Minibinder variants against bacterial small ribosomal subunit protein uS9

Target sequence: MAVSAANDFLGTGRRKSSVARVRLRPGSGNIVVNKKSLEEYFVRQQDRSAVTAPLEQAGKQAEIDVVIRVHGGGTTGQSGACRLGIARALAKFDPELEAGLREAHLMTRDGRMKERKKPGLRGARKSTQFSKR

Starting binder sequence: MRELEVRIFFPKDEDSEKQYKEKYGPIFEGPEEGEVLIVIRDGDEIMAEDFYLLNLERMKRELRRRLKNLIGFSEEEIEKVLKEVEEIIKEYQ

All structures and binding effects described here were predicted by computation, and none was measured.

Candidate 1. When G25L, I46Y and L53N were applied to the starting binder, predicted binding went down sharply. Binder Leu53, on a strand, had rested against target Ala5, Asp8 and Leu10, while Ile46 had grazed target Met113 and Gly25 had lacked a steady partner. The variant could not be placed reliably. Polar asparagine may have spoiled the leucine's packing, but no replacement was isolated. The starting design remained the template, the best design so far and the basis for the next candidate.

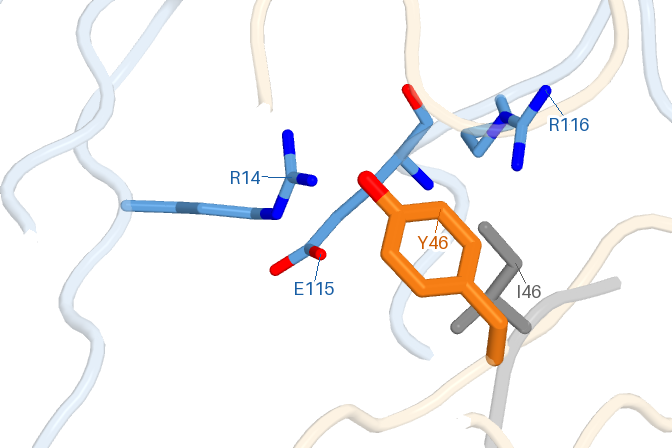
I46Y laid onto the earlier pose, with the old side chain gray, the new one orange, and target Arg14, Glu115 and Arg116 blue. The close-ups each come from a single predicted structure, whose polar contacts are dashed; the discussion ignores those that don't recur across predictions.

Candidate 2. Predicted engagement of the target by the I46Y, R58A and N69R variant waned greatly. In the binder's second helix, Arg58 had hydrogen-bonded to the backbone of target Ala6 and Asp8, and Asn69 to target Glu98. Alanine cannot make those side-chain bonds, although I46Y, shared with candidate 1, could also have contributed. No dependable complex emerged, and the template was kept.

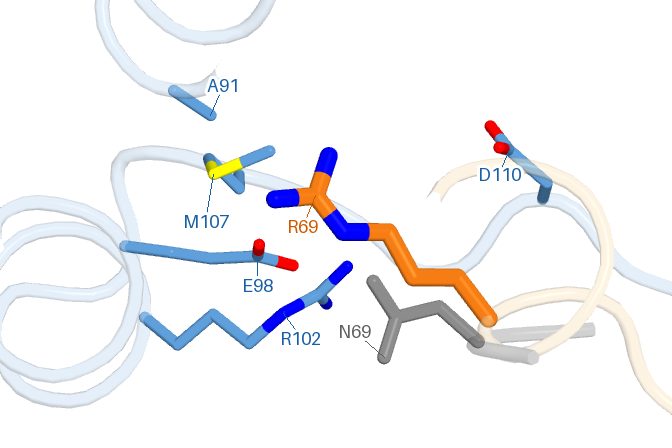
N69R laid onto the earlier pose, with target Ala91, Glu98, Arg102, Met107 and Asp110.

Candidate 3. F28Y was annotated as affinity-neutral in the prediction. Binder Phe28, in a loop, had made no lasting contact, and in a shifted pose the tyrosine only brushed target Val19 and His71. Such glancing contact apparently added little, and the replacement was not adopted.

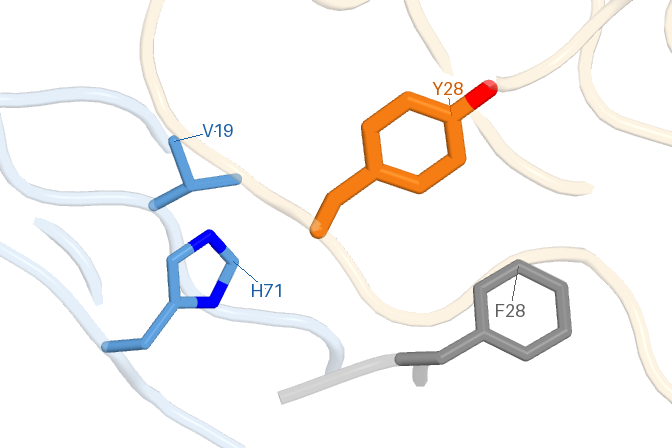
F28Y beside target Val19 and His71, with the old binder laid onto the new pose.

Candidate 4. For D50E, the call was no difference in predicted binding. Binder Asp50, on a strand, had touched target Gly11, hydrogen-bonded to Thr12 and formed a salt bridge with Lys92. The longer glutamate merely leaned on Thr12. As the pose shifted, binder Phe51 lost its packing against target Leu10 but gained a backbone hydrogen bond to Thr12, which may have compensated. The template stood.

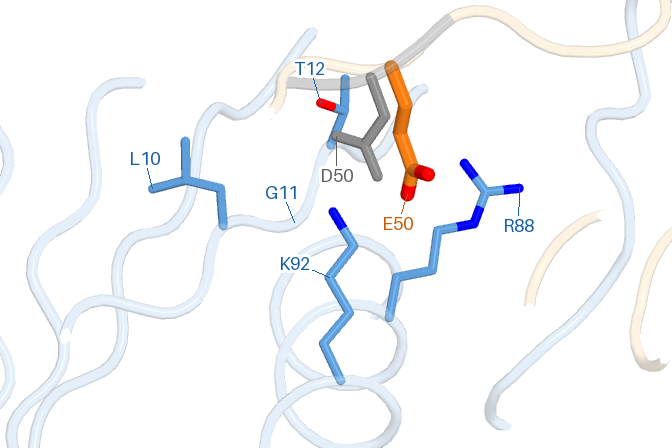
D50E with target Leu10, Gly11, Thr12, Arg88 and Lys92.

Candidate 5. Binding-wise, the R7Q, K23D and D44I variant was predicted to be severely impaired. On the binder, Arg7 had lacked a steady partner, Lys23 had sat near the like charge of target Arg14, and loop residue Asp44 had skimmed target Gly120 and Leu121. These sparse contacts did not explain the loss, and the variant had no trustworthy pose to inspect. All three replacements were dropped.

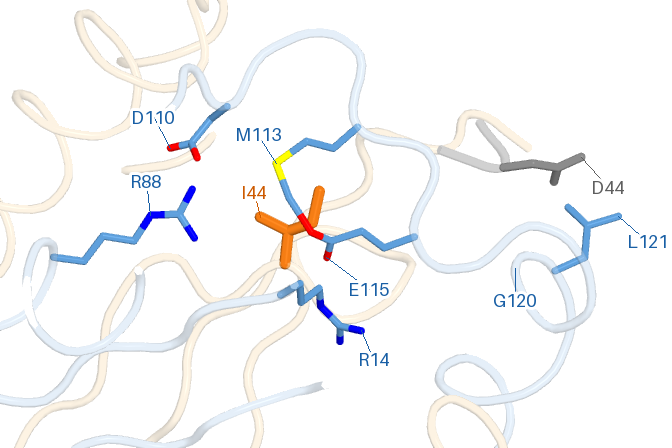
D44I laid onto the earlier pose, with target residues including Met113, Glu115, Gly120 and Leu121.

Candidate 6. R58E probably made a worse binder, according to the prediction. Binder Arg58 had lain against target Phe9 while hydrogen-bonding to the backbone of Ala6 and Asp8. Glutamate is shorter and cannot donate hydrogen bonds to backbone carbonyls, a plausible cause, though the variant's placement was too uncertain to confirm it. The template kept its arginine.

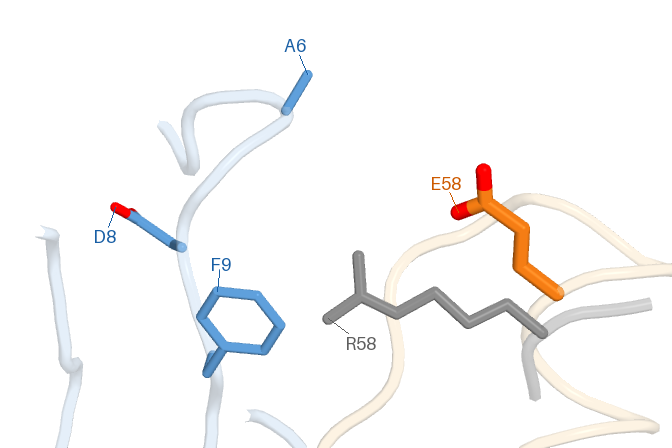
R58E with target Ala6, Asp8 and Phe9.

Candidate 7. When M47W was applied, predicted binding fell steeply. Binder Met47, on a strand, had made only faint contact with target Asp110, and the variant found no convincing position on the target. The rigid indole may not have fitted where a flexible methionine did, but the contacts alone did not account for the result. Methionine stayed.

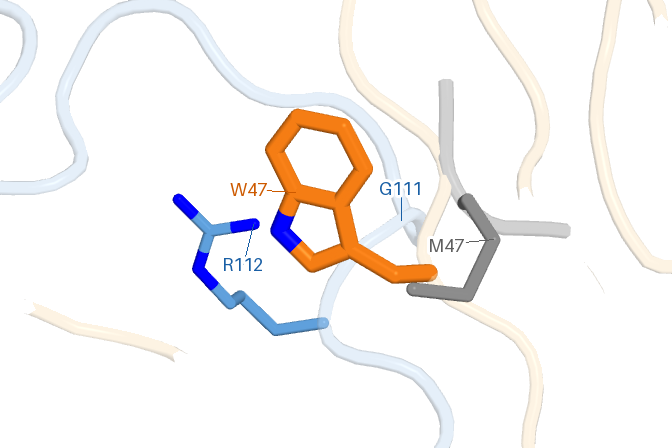
M47W with target Gly111 and Arg112.

Candidate 8. Modelled engagement by the D44L variant waned drastically. Binder Asp44 had only grazed target Gly120 and Leu121, yet leucine left the complex unresolved. Candidate 5 had also put a hydrophobic residue here, so the aspartate may have supported the loop's shape or suited the basic target nearby. The template was unchanged.

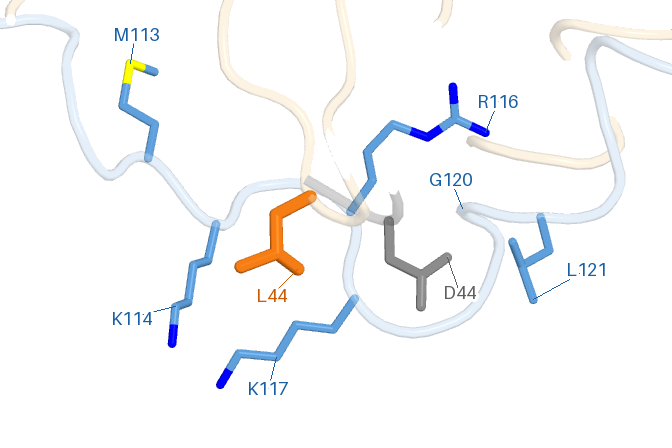
D44L laid onto the earlier pose, with target Met113, Lys114, Arg116, Lys117, Gly120 and Leu121.

Candidate 9. R66E, L70Y and I71Y were together annotated as strongly affinity-enhancing in the prediction. All lay in the binder's second helix. Arg66 had paired with target Asp110 but sat near the like charge of Arg88, whereas Glu66 formed salt bridges with target Arg88 and Lys92. Binder Leu70 and Ile71 had made no steady contacts. Tyr70 now packed against target Leu84, Arg88, Met107 and Arg109, and Tyr71 hydrogen-bonded to Arg88 and lay against Arg109. The pose shifted, and binder Asp50 also paired with Arg88. Charge matching and aromatic packing probably both helped, though their shares were not separated. This variant became the template.

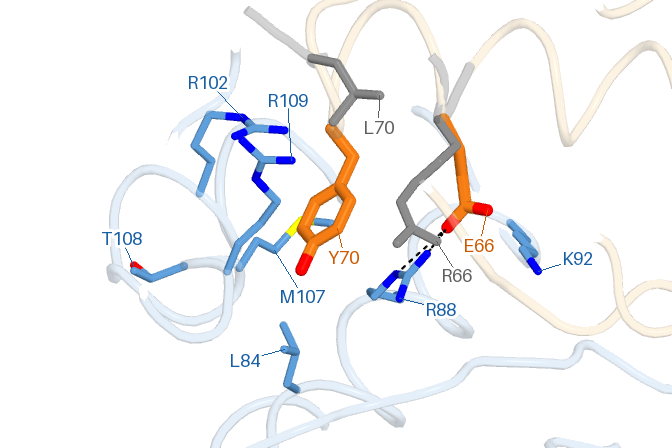
L70Y and R66E with target Leu84, Arg88, Lys92, Met107 and Arg109, the old binder laid onto the new pose.

Candidate 10. For K23I, the call was better predicted binding. Lys23, in the binder's first helix, had no steady contact in the current template. In a shifted pose, Ile23 made a backbone-to-backbone hydrogen bond with target Arg116. Binder Tyr71 gained packing against target Arg88, while Glu66 lost its salt bridge to target Lys92. A backbone bond needs no particular side chain, so the benefit may have come indirectly, from removing a positive charge near a basic segment. K23I was carried forward.

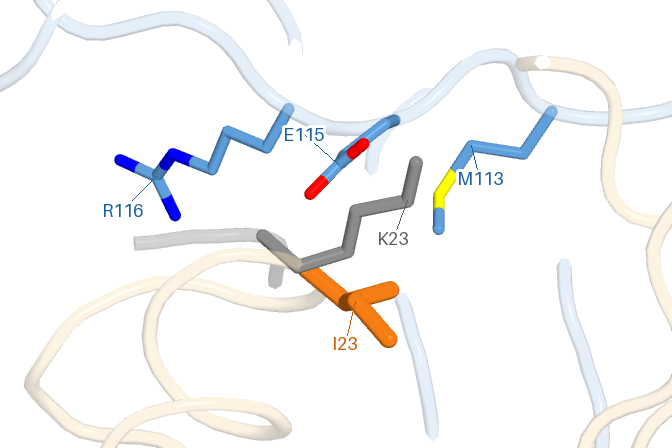
K23I with target Met113, Glu115 and Arg116, the old binder laid onto the new pose.

Candidate 11. Binding-wise, the E91L variant was predicted to be essentially unchanged. Glu91, in the binder's third helix, had held no regular partner, and leucine settled against target Phe130 as the pose moved. A hydrophobic contact with this possibly mobile tail seemed to be worth little, and the template was retained.

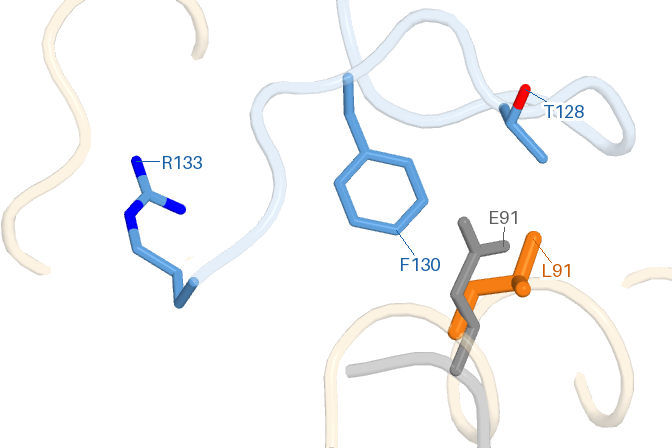
E91L with target Thr128, Phe130 and Arg133.

Candidate 12. I88V was probably a neutral change, by the prediction. Binder Ile88, also in the third helix, had touched target Lys132, which the shorter valine no longer steadily reached. Binder Tyr52 also lost its packing against target Lys92. Neither contact appeared essential, but valine offered no advantage and was not kept.

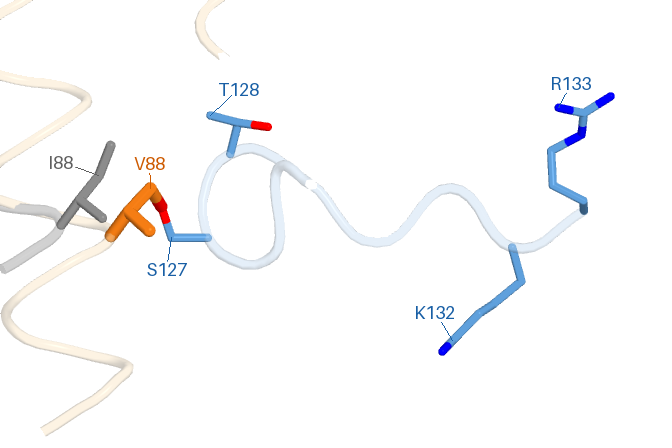
I88V with target Ser127, Thr128, Lys132 and Arg133.

Candidate 13. When Y70E was applied, predicted binding went down. Binder Glu70 stayed against target Arg88 and formed a salt bridge with it, but gave up the tyrosine's contacts with target Leu84, Met107 and Arg109 and approached the like charge of Glu98. The pose shifted, and binder Glu49 and Asp50 lost their bonds to Arg88. This partly hydrophobic site seemed to suit a broad ring better than another acid. Tyr70 stayed.

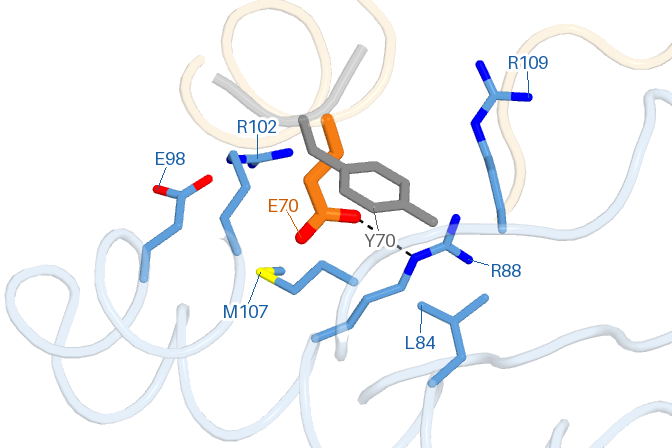
Y70E with target Leu84, Arg88, Glu98, Arg102, Met107 and Arg109.

Candidate 14. Predicted engagement by the I23L variant persisted about unchanged. Binder Leu23 rested on target Glu115 in place of the backbone bond to Arg116, and binder Glu66 regained its salt bridge with target Lys92. The tie suggested that either uncharged aliphatic side chain could serve here. The template kept isoleucine.

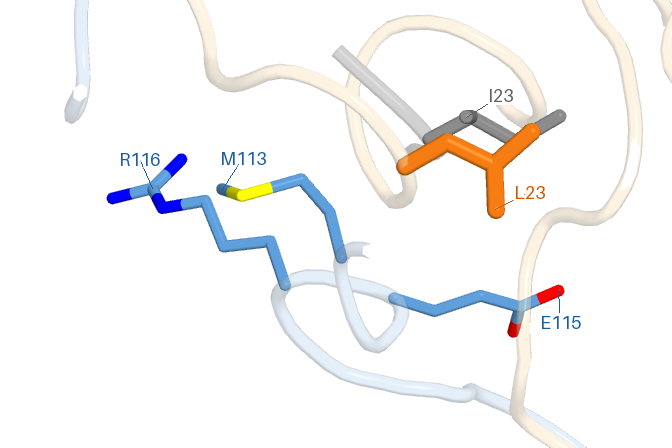
I23L with target Met113, Glu115 and Arg116.

Candidate 15. G30W was annotated as affinity-reducing in the prediction. The backbone of binder Gly30, in a loop, had hydrogen-bonded to target Arg21, whereas tryptophan found no stable partner. The pose shifted, breaking salt bridges from binder Glu35 to target Arg21 and from binder Arg41 to target Glu115. New contacts elsewhere with Arg21 and Arg23 apparently did not compensate. Glycine may have allowed a loop shape that tryptophan could not, and it was retained.

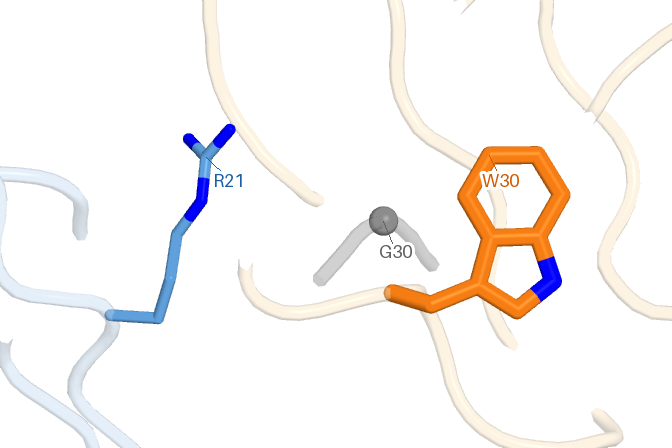
G30W with target Arg21.

Candidate 16. For Y71Q, the call was far worse predicted binding. Binder Tyr71 had hydrogen-bonded to target Arg88 and packed against both Arg88 and Arg109. Glutamine instead hydrogen-bonded to target Arg109 and Arg112 in a shifted pose. New polar contacts, there and elsewhere, seemed a poor substitute for the ring and its hold on Arg88. The template kept Tyr71.

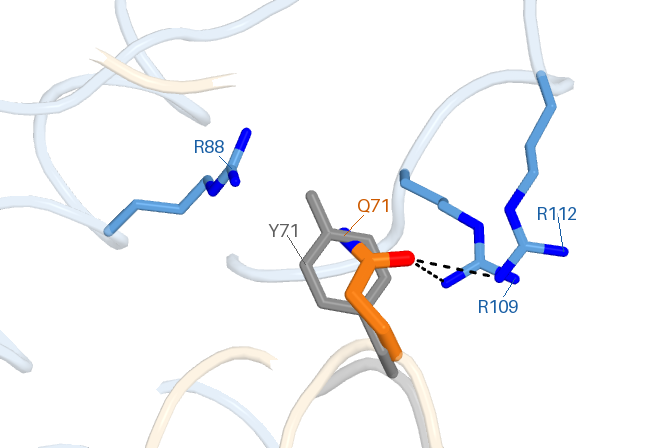
Y71Q with target Arg88, Arg109 and Arg112.

Candidate 17. Binding-wise, the F28Y variant was predicted to be improved. In this template, binder Phe28 had lain against target His71, and tyrosine packed against target Val19 instead. Binder Phe51 gained contacts with target Gly11 and Arg23, and binder Glu33 with target Val3, while Glu35 lost its salt bridge to target Arg21. The same replacement had been neutral in candidate 3, so the intervening pose changes may have brought this loop within useful reach. F28Y was carried forward.

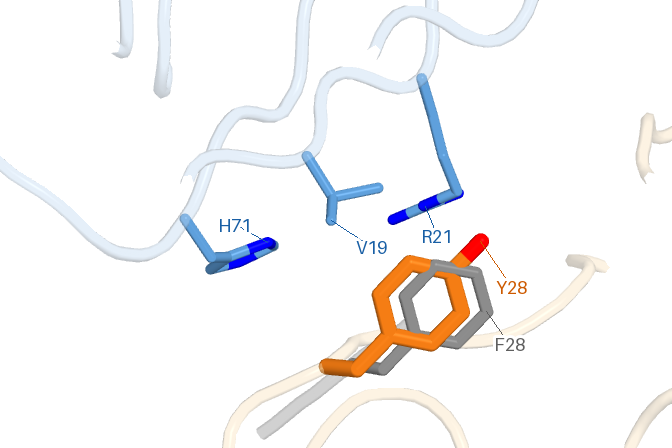
F28Y with target Val19, Arg21 and His71.

Candidate 17 ranked best overall. It carried K23I, F28Y, R66E, L70Y and I71Y, had a confidently modelled interface, and was predicted to bind far better than the starting design.

Final binder sequence: MRELEVRIFFPKDEDSEKQYKEIYGPIYEGPEEGEVLIVIRDGDEIMAEDFYLLNLERMKRELRRELKNYYGFSEEEIEKVLKEVEEIIKEYQ

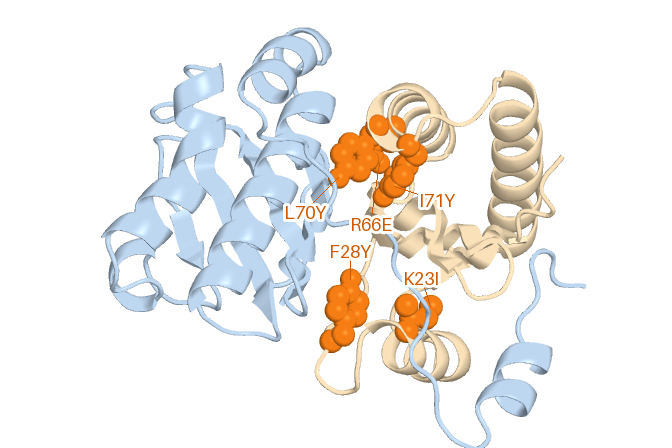
The final complex, with the target pale blue, the binder pale orange and the side chains that differ from the start as orange spheres.

The predictions favored a binder that met target Arg88 and Lys92 with acids and aromatic rings. That meant aspartate at binder position 50, where glutamate was tolerated, glutamate at 66, and tyrosines at 70 and 71. Single replacements supported both tyrosines, especially Tyr71, whereas Glu66 was never tested alone. Along the target's N-terminal segment, the favored design kept Arg58 as a hydrogen-bond donor to the backbone, with Phe51 and Leu53 covering target Leu10, though neither hydrophobic residue was varied on its own. The predictions also preferred isoleucine or leucine to lysine at binder position 23 and, with the other replacements in place, tyrosine at 28.

They disfavored hydrophobic replacement of binder Asp44, tryptophan at 30 or 47, glutamate at 58 or 70, and glutamine at 71. Contacts with the end of the target's tail from binder positions 88 and 91 made little predicted difference, and new salt bridges or hydrogen bonds did not pay when they cost the aromatic packing around target Arg88.